The site addressed here, on a DUF4376 domain-containing protein from Enterobacteriaceae, poses a problem of mixed chemistry. Its largely helical surface sets nonpolar side chains among charged and amide groups, with a short stretch of strand and loop alongside. A binder must cover the nonpolar groups while leaving their polar neighbours with water or another hydrogen-bonding partner.

The target sequence is: MTKTYLHAGISHSDTSEEYMTELGIDTDTRAAIMSQIDFEIAQDAVSAKKLRDAAVAAIKVTVSGKVFDGDEVAQGRMARAVAAAESATITTYQWKLADNSIAAVSLDELKQALALAFQAQSELWV

The starting binder is an antibody Fv: VH: QVQLVQSGAEVKKPGASVKVSCKAFGYNFANYIMHWVRQAPGQGLEWVGWIFPFLGFTNYAQKFQGRVTMTRDTSISTAYMELSRLRSDDTAVYYCARASSKGSPFYIWGQGTMVTVSS VL: DIQMTQSPSSVSASVGDRVTIACRASESVDDYLNWYQQRPGKAPQLLIYAADTLHSGVPSRFSGSGSGTDFTLTINSLQPEDFATYYCQQAYSVHYTFGGGTKLEIK

Here is the predicted structure of the unmutated complex.
């Protein structure tokens, strides 16, 4: 909310109608200034979202020396695998790790990897 | 301000059960693993287990498997640890702690709950 | 489970001394090693995480080092408020474990 505008070569940040009227800014000019400020705020939000999306896509978590992908797609796969194990007595999984190698992983390792990935993603929104 | 507030001290007889609560303030309770750690008088720290509140997943130290149950109620941001078939050597201060950031450190600790088991 | 061995179990030192506490893991824990301080009657407090990273607000006289199996906590220029018990803890495996603790007494 600290966007600025120029008037007569001076930078201002107060966008109240009263303040801008006292500067001699007419209604049409004020509307144009407010439109530009709104655009700049929207651009800041787009840039912030892009950085968060990239950080989420890059999440990796380590459990017992195994590095798991932890992005949203990987989290979904881990969640489905854990749910399937509960109904089918599965004790181990063949799992593609972040470096694309395949390793045997336990149900406890998947649960922990999922919890850590979810937590890492939650920390990016703080 | 992030904080964890635990239930009050308990005195129990051998064979009974105890349920300790840990209420979270100032963060999204469901999103973070909650650990439980105990400390017998004059002794070191001993990890009991964790719960991930969002999915209800738990993992318990082998020593406590079959006697401990960790649960949560996300509507009141509260985690619970229940320990059954109590023995005198279960006398300890029980802590909840929230893990966060790289290395999974226990960043925030509750104040502790003294559980005394005596005949 | 990964066993964590701390040494010494206790140490006496004077204000201004340099104190080093060792922690050894039974197998590699990479840098998933944390240090906690516990003052008498209080809950533990985080000092160092990821082997060598100081937690916010921890004085710079504390430092951590090591990776794999051998880790140290160093206190430079010991202060009276550093009288406490110190614990290492691995967060590498699915079952977390603490060291036995090192009690630091100020002469």
């Amino acid at each position: 909310m600290t966007k600025t505008y120029l008037h007569a070569g001076i930078s201002h940040s107060d966008t109240s109608e009263e303040y801008m009227t006292e500067l001699g800014i007419d209604t049409d000019t004020r509307a144009a200034i407010m439109s530009q400020i709104d655009f700049e705020i929207a651009q800041d939000a787009v840039s912030a979202k892009k950085l968060r999306d990239a950080a989420v896509a890059a999440i990796k978590v380590t459990v017992s020396g195994k590095v798991f992908d932890g992005d949203e797609v990987a989290q979904g796969r881990m969640a489905r695998a854990v749910a399937a194990a509960e109904s089918a007595t599965i004790t181990t999984y063949q799992w593609k790790l972040a470096d694309n190698s395949i390793a045997a992983v336990s149900l406890d390792e998947l649960k922990q990897a999922l919890a850590l990935a979810f937590q890492a993603q939650s920390e990016l929104w703080v | 301000q992030v904080q964890l507030v635990q239930s009050g001290a308990e005195v129990k007889k051998p064979g009974a059960s105890v349920k300790v609560s840990c209420k979270a303030f100032g963060y999204n309770f469901a999103n973070y693993i909650m650990h439980w750690v105990r400390q017998a008088p004059g002794q070191g720290l001993e990890w009991v287990g964790w719960i991930f509140p969002f999915l209800g997943f738990t993992n318990y130290a082998q020593k406590f498997q079959g006697r401990v149950t960790m649960t949560r109620d996300t509507s009141i941001s509260t985690a619970y640890m229940e320990l059954s078939r109590l023995r005198s050597d279960d006398t300890a201060v029980y802590y909840c702690a929230r893990a966060s950031s790289k290395g999974s450190p226990f960043y925030i600790w509750g104040q502790g709950t003294m559980v005394t088991v005596s005949s | 489970d990964i066993q964590m061995t701390q040494s010494p179990s206790s140490v006496s030192a004077s204000v201004g001394d340099r104190v080093t506490i060792a922690c050894r893991a039974s197998e590699s824990v990479d840098d998933y090693l944390n240090w906690y301080q516990q003052r008498p009657g209080k809950a533990p407090q985080l000092l160092i995480y990821a082997a060598d990273t100081l937690h916010s607000g921890v004085p710079s006289r504390f430092s951590g080092s090591g990776s794999g199996t051998d880790f140290t906590l160093t206190i430079n220029s010991l202060q009276p408020e550093d009288f406490a018990t110190y614990y290492c803890q691995q967060a590498y495996s699915v079952h977390y474990t603490f060291g036995g603790g090192t009690k630091l007494e100020i002469k």

All structures and binding outcomes described here are computational predictions, and none has been measured. Binder residues carry H: for the heavy chain or L: for the light chain, while target residues have no prefix. Numbering runs sequentially along each chain and follows no antibody convention. Each trial modifies, and is compared with, the best design so far, called the current lead.

The first trial combines L to D at position H:55, S to Y at H:100 and Y to F at L:92, and the variant is predicted to bind far worse. In the starting design, H:L55 rests against L114, H:S100 grazes Q119 and E123, and L:Y92 lies on and hydrogen-bonds to the S64–G65 loop. The variant cannot be placed reliably, so its contacts are unknown. A carboxylate beside L114 is plausibly costly, but no mutation can be singled out.

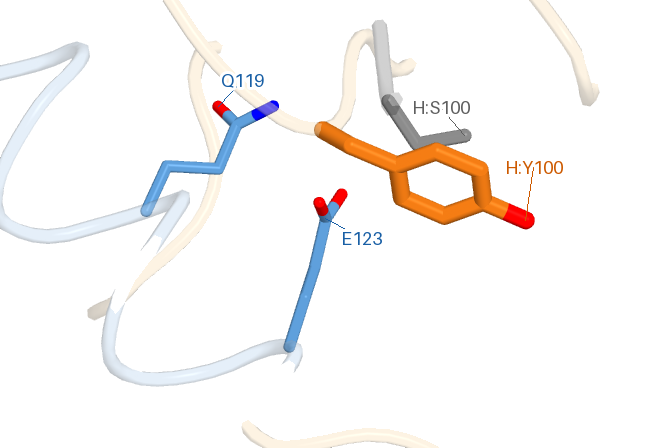
S to Y at H:100 is overlaid on the earlier pose near Q119 and E123, with the old side chain gray, the new one orange and target residues blue. Here and below, any dashes link polar atoms that lie close in one sampled model; the text counts only contacts that most of the models share.

When A to L at position H:99 is applied, binding is expected to strengthen. This CDR-H3 alanine hydrogen-bonds to Q119 through its backbone, whereas leucine makes no persistent target contact. Elsewhere, H:S104 gains a hydrogen bond to E123 and L:Y96 loses one to Q112. The benefit may therefore be indirect, through the shape of the loop. The mutation is carried forward.

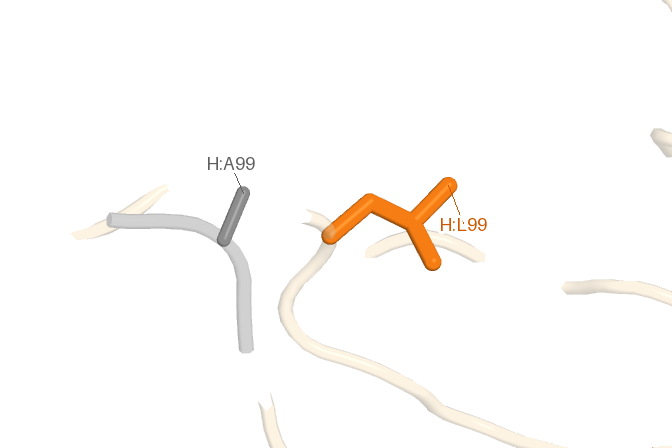
A to L at H:99 is shown with no target residue close enough to draw.

Introduced together, F to L at position H:57, S to L at H:101 and S to Q at H:104 are a predicted improvement for binding. In CDR-H2, H:L57 gives up V82 but keeps K111 and L114. In CDR-H3, H:L101 just reaches the nonpolar L116, and H:Q104 hydrogen-bonds to Q119 where serine engaged E123. Hydrogen bonds also form from the H:T58 backbone to K111 and from L:Y96 to Q112, while that from H:N31 to S122 disappears. The credit cannot be divided, and all three mutations join the current lead.

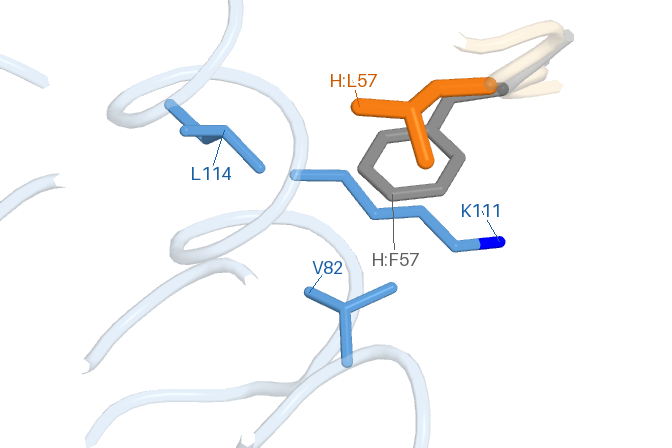
F to L at H:57 is shown with V82, K111 and L114.

Once N to H at position H:31 and L to Y at H:55 are made, the binder is expected to grip more tightly than the current lead. In CDR-H1, histidine restores the hydrogen bond to S122 and adds packing against F118. Tyrosine extends the leucine's contact with L114 to A79 and F118. Together the rings appear to cover the nonpolar patch more fully, although L:Y96 loses its bond to Q112. Both mutations are retained.

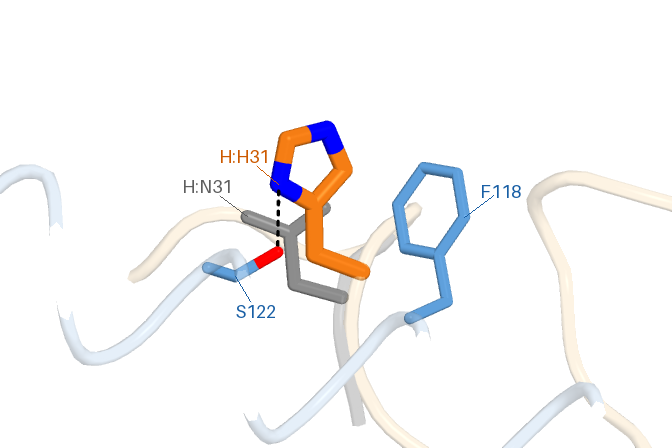
N to H at H:31 is shown with F118 and S122.

Where T to S at position H:58 and Y to W at L:32 are made, predicted affinity is roughly preserved. The hydrogen bond from H:58 to K111 uses the backbone and survives, and tryptophan lies against T62 as tyrosine does. Elsewhere, added packing on A115 and L116 accompanies a net loss of hydrogen bonding. The current lead stands.

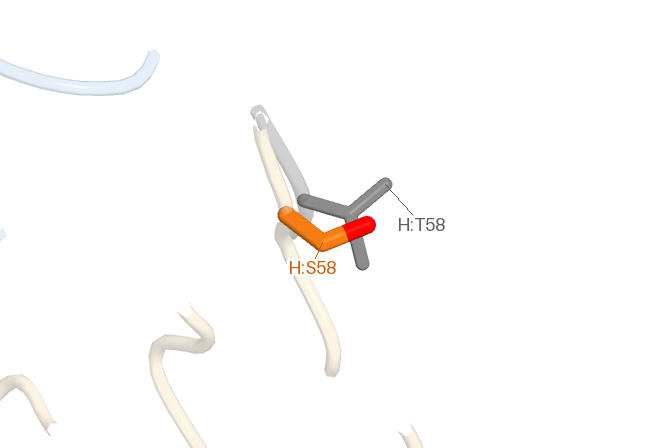
T to S at H:58 is shown with no target residue in drawing range.

The variant with Y to M at position H:55 is predicted to bind worse. Methionine still touches A79 and L114 but misses F118. Because this mutation is made alone, it suggests that the tyrosine ring's reach to F118 offers something a flexible nonpolar chain does not.

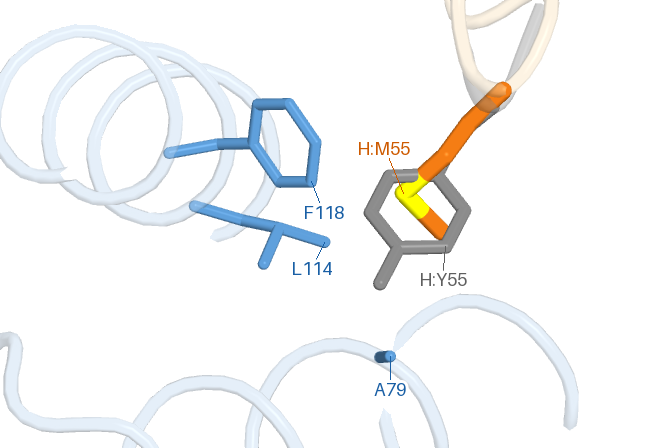
Y to M at H:55 is shown with A79, L114 and F118.

When Y to L at position H:55, Y to T at L:92 and S to L at L:93 are applied, modelled binding weakens sharply. H:L55 retains only L114. In CDR-L3, L:T92 keeps the backbone bond with S64 but loses the tyrosine's loop packing and its bond to G65. L:L93 settles against S64, and heavy-chain contacts around Q119 rearrange. Removing both rings is a plausible cause, although their effects are not separated.

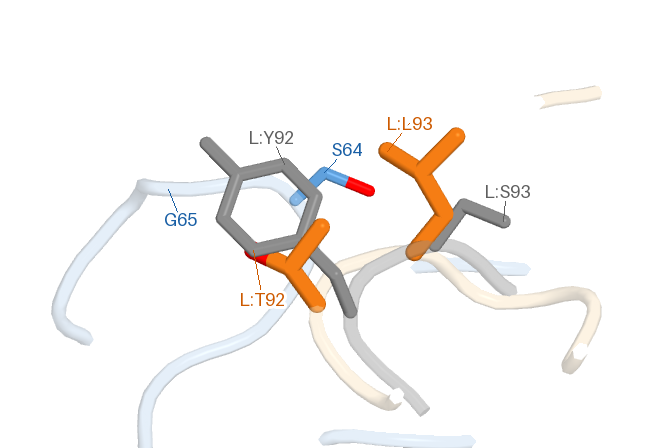
Y to T at L:92 and S to L at L:93 are shown with S64 and G65.

Introduced alone, V to Q at position L:94 is a predicted setback for binding. Valine sits against D108, E109 and Q112 on the helix. Glutamine instead hydrogen-bonds to S64, and H:L101 loses its packing on L116. The new polar bond seems a poor exchange for the compact fit of valine.

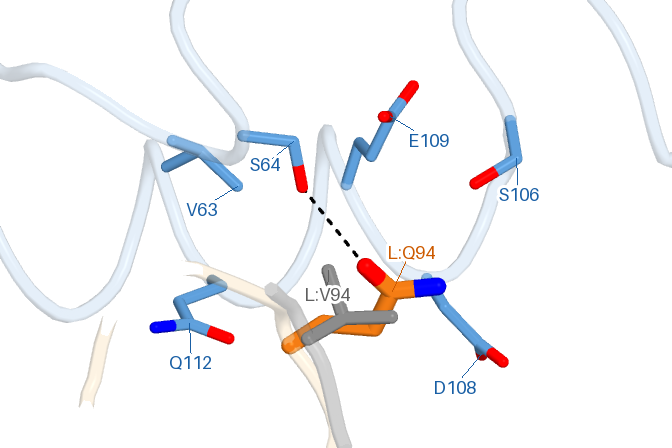
V to Q at L:94 is shown with neighbours including S64, D108, E109 and Q112.

Once W to L at position H:50 and Y to L at L:92 are made, the binder is expected to grip far more loosely. H:W50 lies against K111 and Q112, and L:Y92 against S64 and G65, but neither leucine maintains contact with the target. Even the backbone bonds from L:92 to S64 and from H:T58 to K111 vanish. Loosening the helix and loop contacts together may explain the size of the loss.

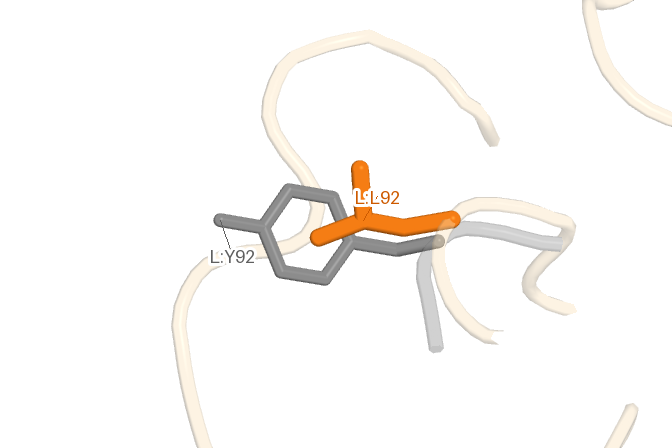
Y to L at L:92 is shown with the old binder overlaid on the new pose and no target residue in range.

Where Y to R at position H:55, L to F at H:101 and S to I at L:93 are made, computed affinity falls steeply. In the current lead, H:Y55 covers A79, L114 and F118, H:L101 meets L116, and L:S93 brushes S64 and Q112. No dependable binding geometry emerges for the variant, so charge on the nonpolar patch is only a suspected cause.

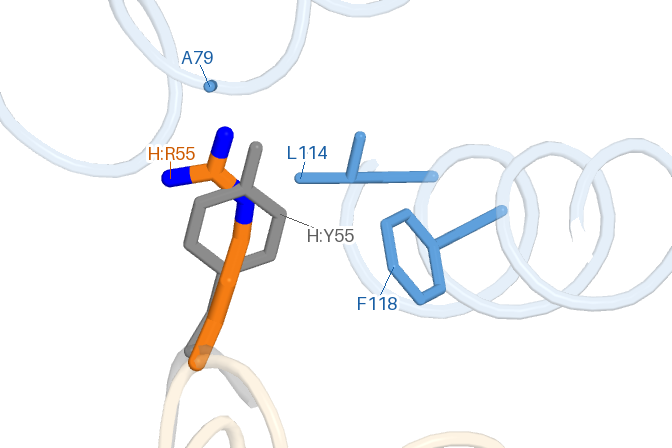
Y to R at H:55 is shown with A79, L114 and F118.

The variant with Y to Q at position L:32 and Y to W at L:96 is predicted to bind about equally well. Glutamine lets go of T62, while tryptophan firms up a marginal contact with Q112. Packing on A115 and L116 increases, and hydrogen bonding elsewhere declines overall. These changes may offset one another, and neither mutation is kept.

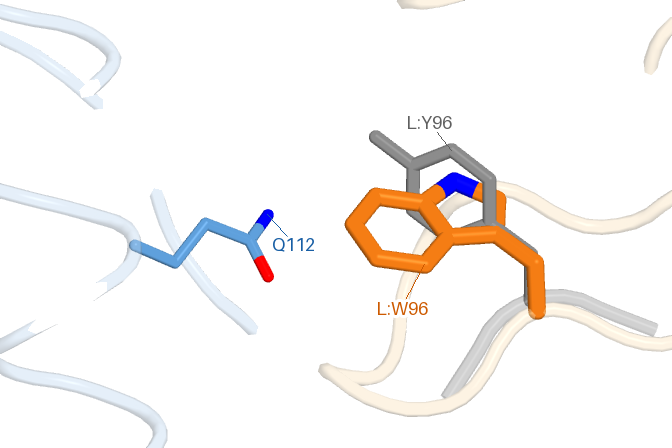
Y to W at L:96 is shown with Q112.

When F to V at position H:52 and V to S at L:94 are applied, binding is expected to weaken. H:V52 still meets A115 and F118, and L:S94 keeps D108 and E109 but loses Q112. H:H31 also loses its bond to S122, and H:Y55 its contact with A79. New hydrogen bonds from H:W50 to Q112 and from L:H95 to D108 apparently do not make up for the smaller side chains.

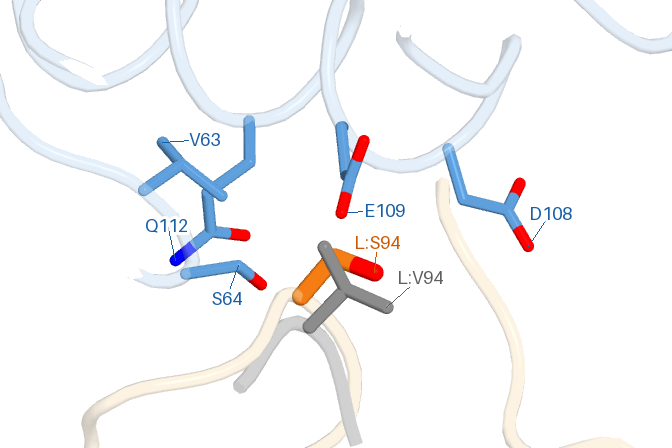
V to S at L:94 is shown with V63, S64, D108, E109 and Q112.

Introduced by itself, Y to R at position H:55 is a large predicted setback. Arginine only skims A79 and L114 and leaves F118 altogether. This mutation is thus sufficient for a severe loss, probably because a strongly hydrated, charged group is ill suited to the nonpolar surface that tyrosine covers.

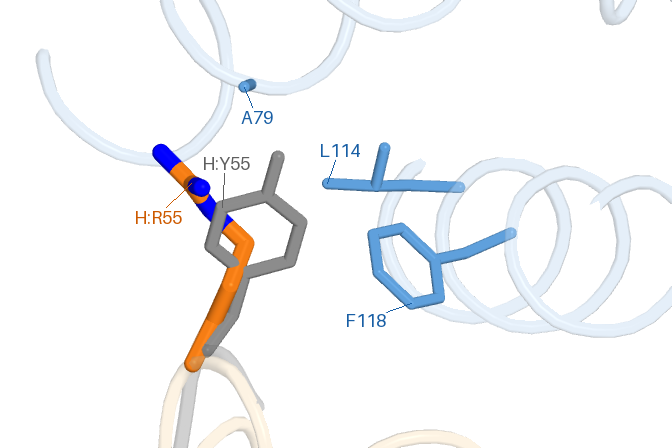
The single mutation Y to R at H:55 is shown with A79, L114 and F118.

Once V to L at position L:94 is made, the binder is expected to hold the target far more loosely. Leucine keeps Q112 but loses D108 and E109, and the hydrogen bond from H:Y32 to E123 disappears. Since both side chains are nonpolar, shape is the likely issue, with the shorter, beta-branched valine fitting more closely against the helix.

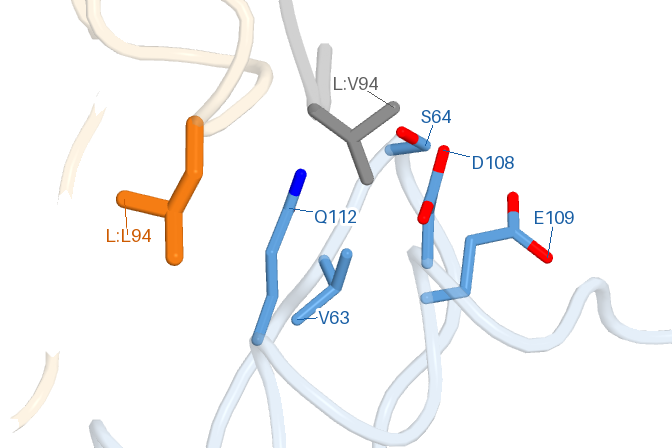
V to L at L:94 is shown with V63, S64, D108, E109 and Q112.

Where F to L at position H:52, Y to L at H:55 and Y to N at L:32 are made, predicted affinity drops. H:L52 preserves contact with A115 and F118, but H:L55 loses A79 and F118, and L:N32 leaves T62. Thinner coverage of the nonpolar patch is consistent with the other replacements of H:Y55, though this trial does not isolate it.

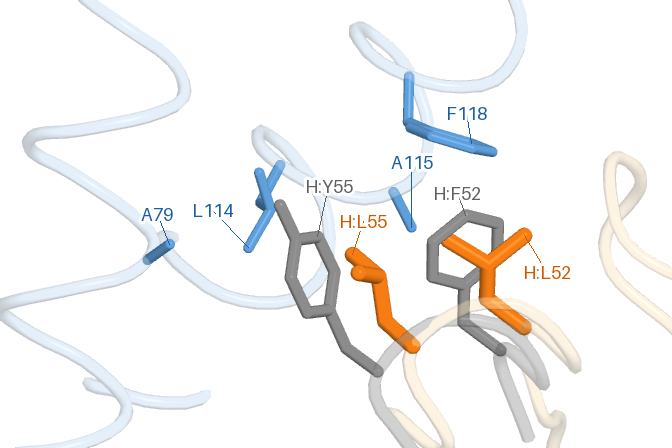
F to L at H:52 and Y to L at H:55 are shown with A79, L114, A115 and F118.

The variant with W to S at position H:50 and S to Y at L:93 is predicted to bind about as well as the current lead, and is not adopted. Serine gives up the tryptophan's packing on K111 and Q112, while L:Y93 merely brushes S64. The contacts do not explain this tolerance, but it suggests that losing H:W50 need not be costly.

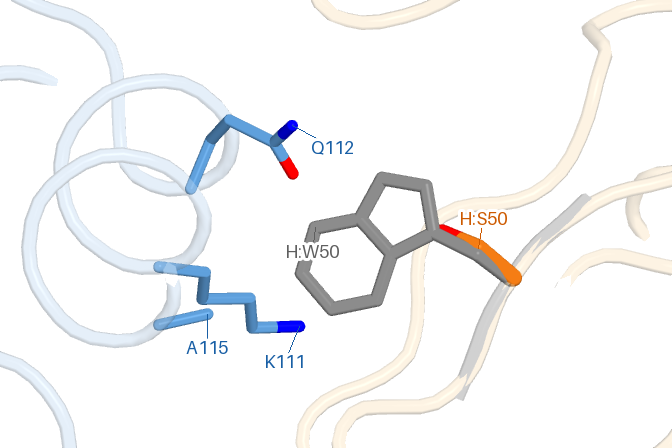
W to S at H:50 is shown with K111, Q112 and A115.

When Y to R at position L:92 is applied, modelled binding persists essentially unchanged. Arginine keeps the backbone pairing and packing with S64, and hydrogen-bonds to the backbone of S64 in place of G65. L:Y32 loses contact with T62. A long polar side chain can apparently stand in for the ring at this loop, and the current lead remains.

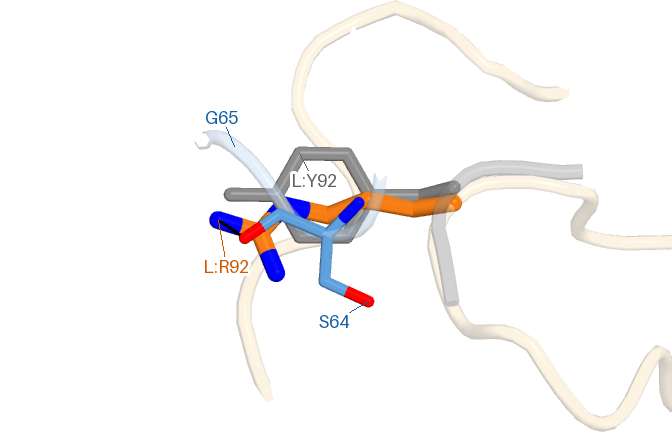
Y to R at L:92 is shown with S64 and G65.

The best design overall is that of the fourth trial, which is predicted to bind far better than the starting Fv and has a confidently modelled interface. It carries N to H at H:31, L to Y at H:55, F to L at H:57, A to L at H:99, S to L at H:101 and S to Q at H:104, with the light chain unchanged.

Its sequence is: VH: QVQLVQSGAEVKKPGASVKVSCKAFGYNFAHYIMHWVRQAPGQGLEWVGWIFPFYGLTNYAQKFQGRVTMTRDTSISTAYMELSRLRSDDTAVYYCARLSLKGQPFYIWGQGTMVTVSS VL: DIQMTQSPSSVSASVGDRVTIACRASESVDDYLNWYQQRPGKAPQLLIYAADTLHSGVPSRFSGSGSGTDFTLTINSLQPEDFATYYCQQAYSVHYTFGGGTKLEIK

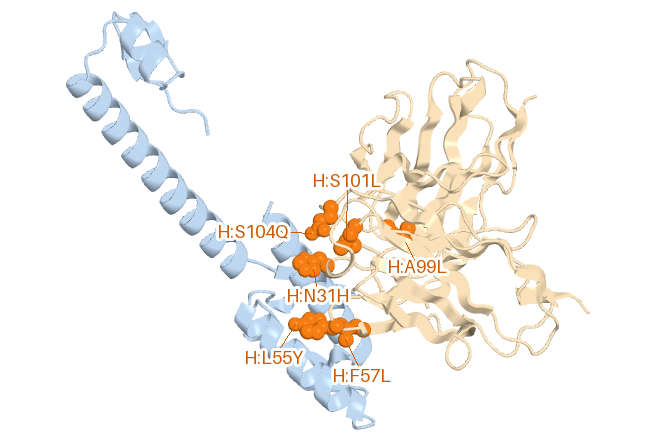
The final complex is shown with the target pale blue, the binder pale orange and the side chains that differ from the start as orange spheres.

Against this target, the predictions favor aromatic coverage of the patch formed by A79, L114, A115 and F118, supplied by H:H31, H:F52, H:F54 and H:Y55. The evidence is clearest at H:55, where tyrosine outperforms methionine and greatly outperforms arginine. Around this patch, the preferred design places leucines at H:57 and H:101 against nonpolar surface, and offers hydrogen bonds to S122, E123 and Q119 from H:H31, H:Y32 and H:Q104, although these contributions are not tested singly. Leucine is also favored over alanine at H:99, apparently for an indirect reason.

In the light chain, the predictions favor a compact valine at L:94 against D108, E109 and Q112, and a residue at L:92, such as tyrosine or arginine, that lies against S64 while preserving the backbone hydrogen bond. Positions H:50, H:58, L:32, L:93 and L:96 appear more permissive, each accepting a substitution in at least one pairing. The changes to avoid are charge or loss of the ring at H:55, a longer or more polar side chain at L:94, and combinations that strip aromatic packing from the helical face and the S64–G65 loop at once.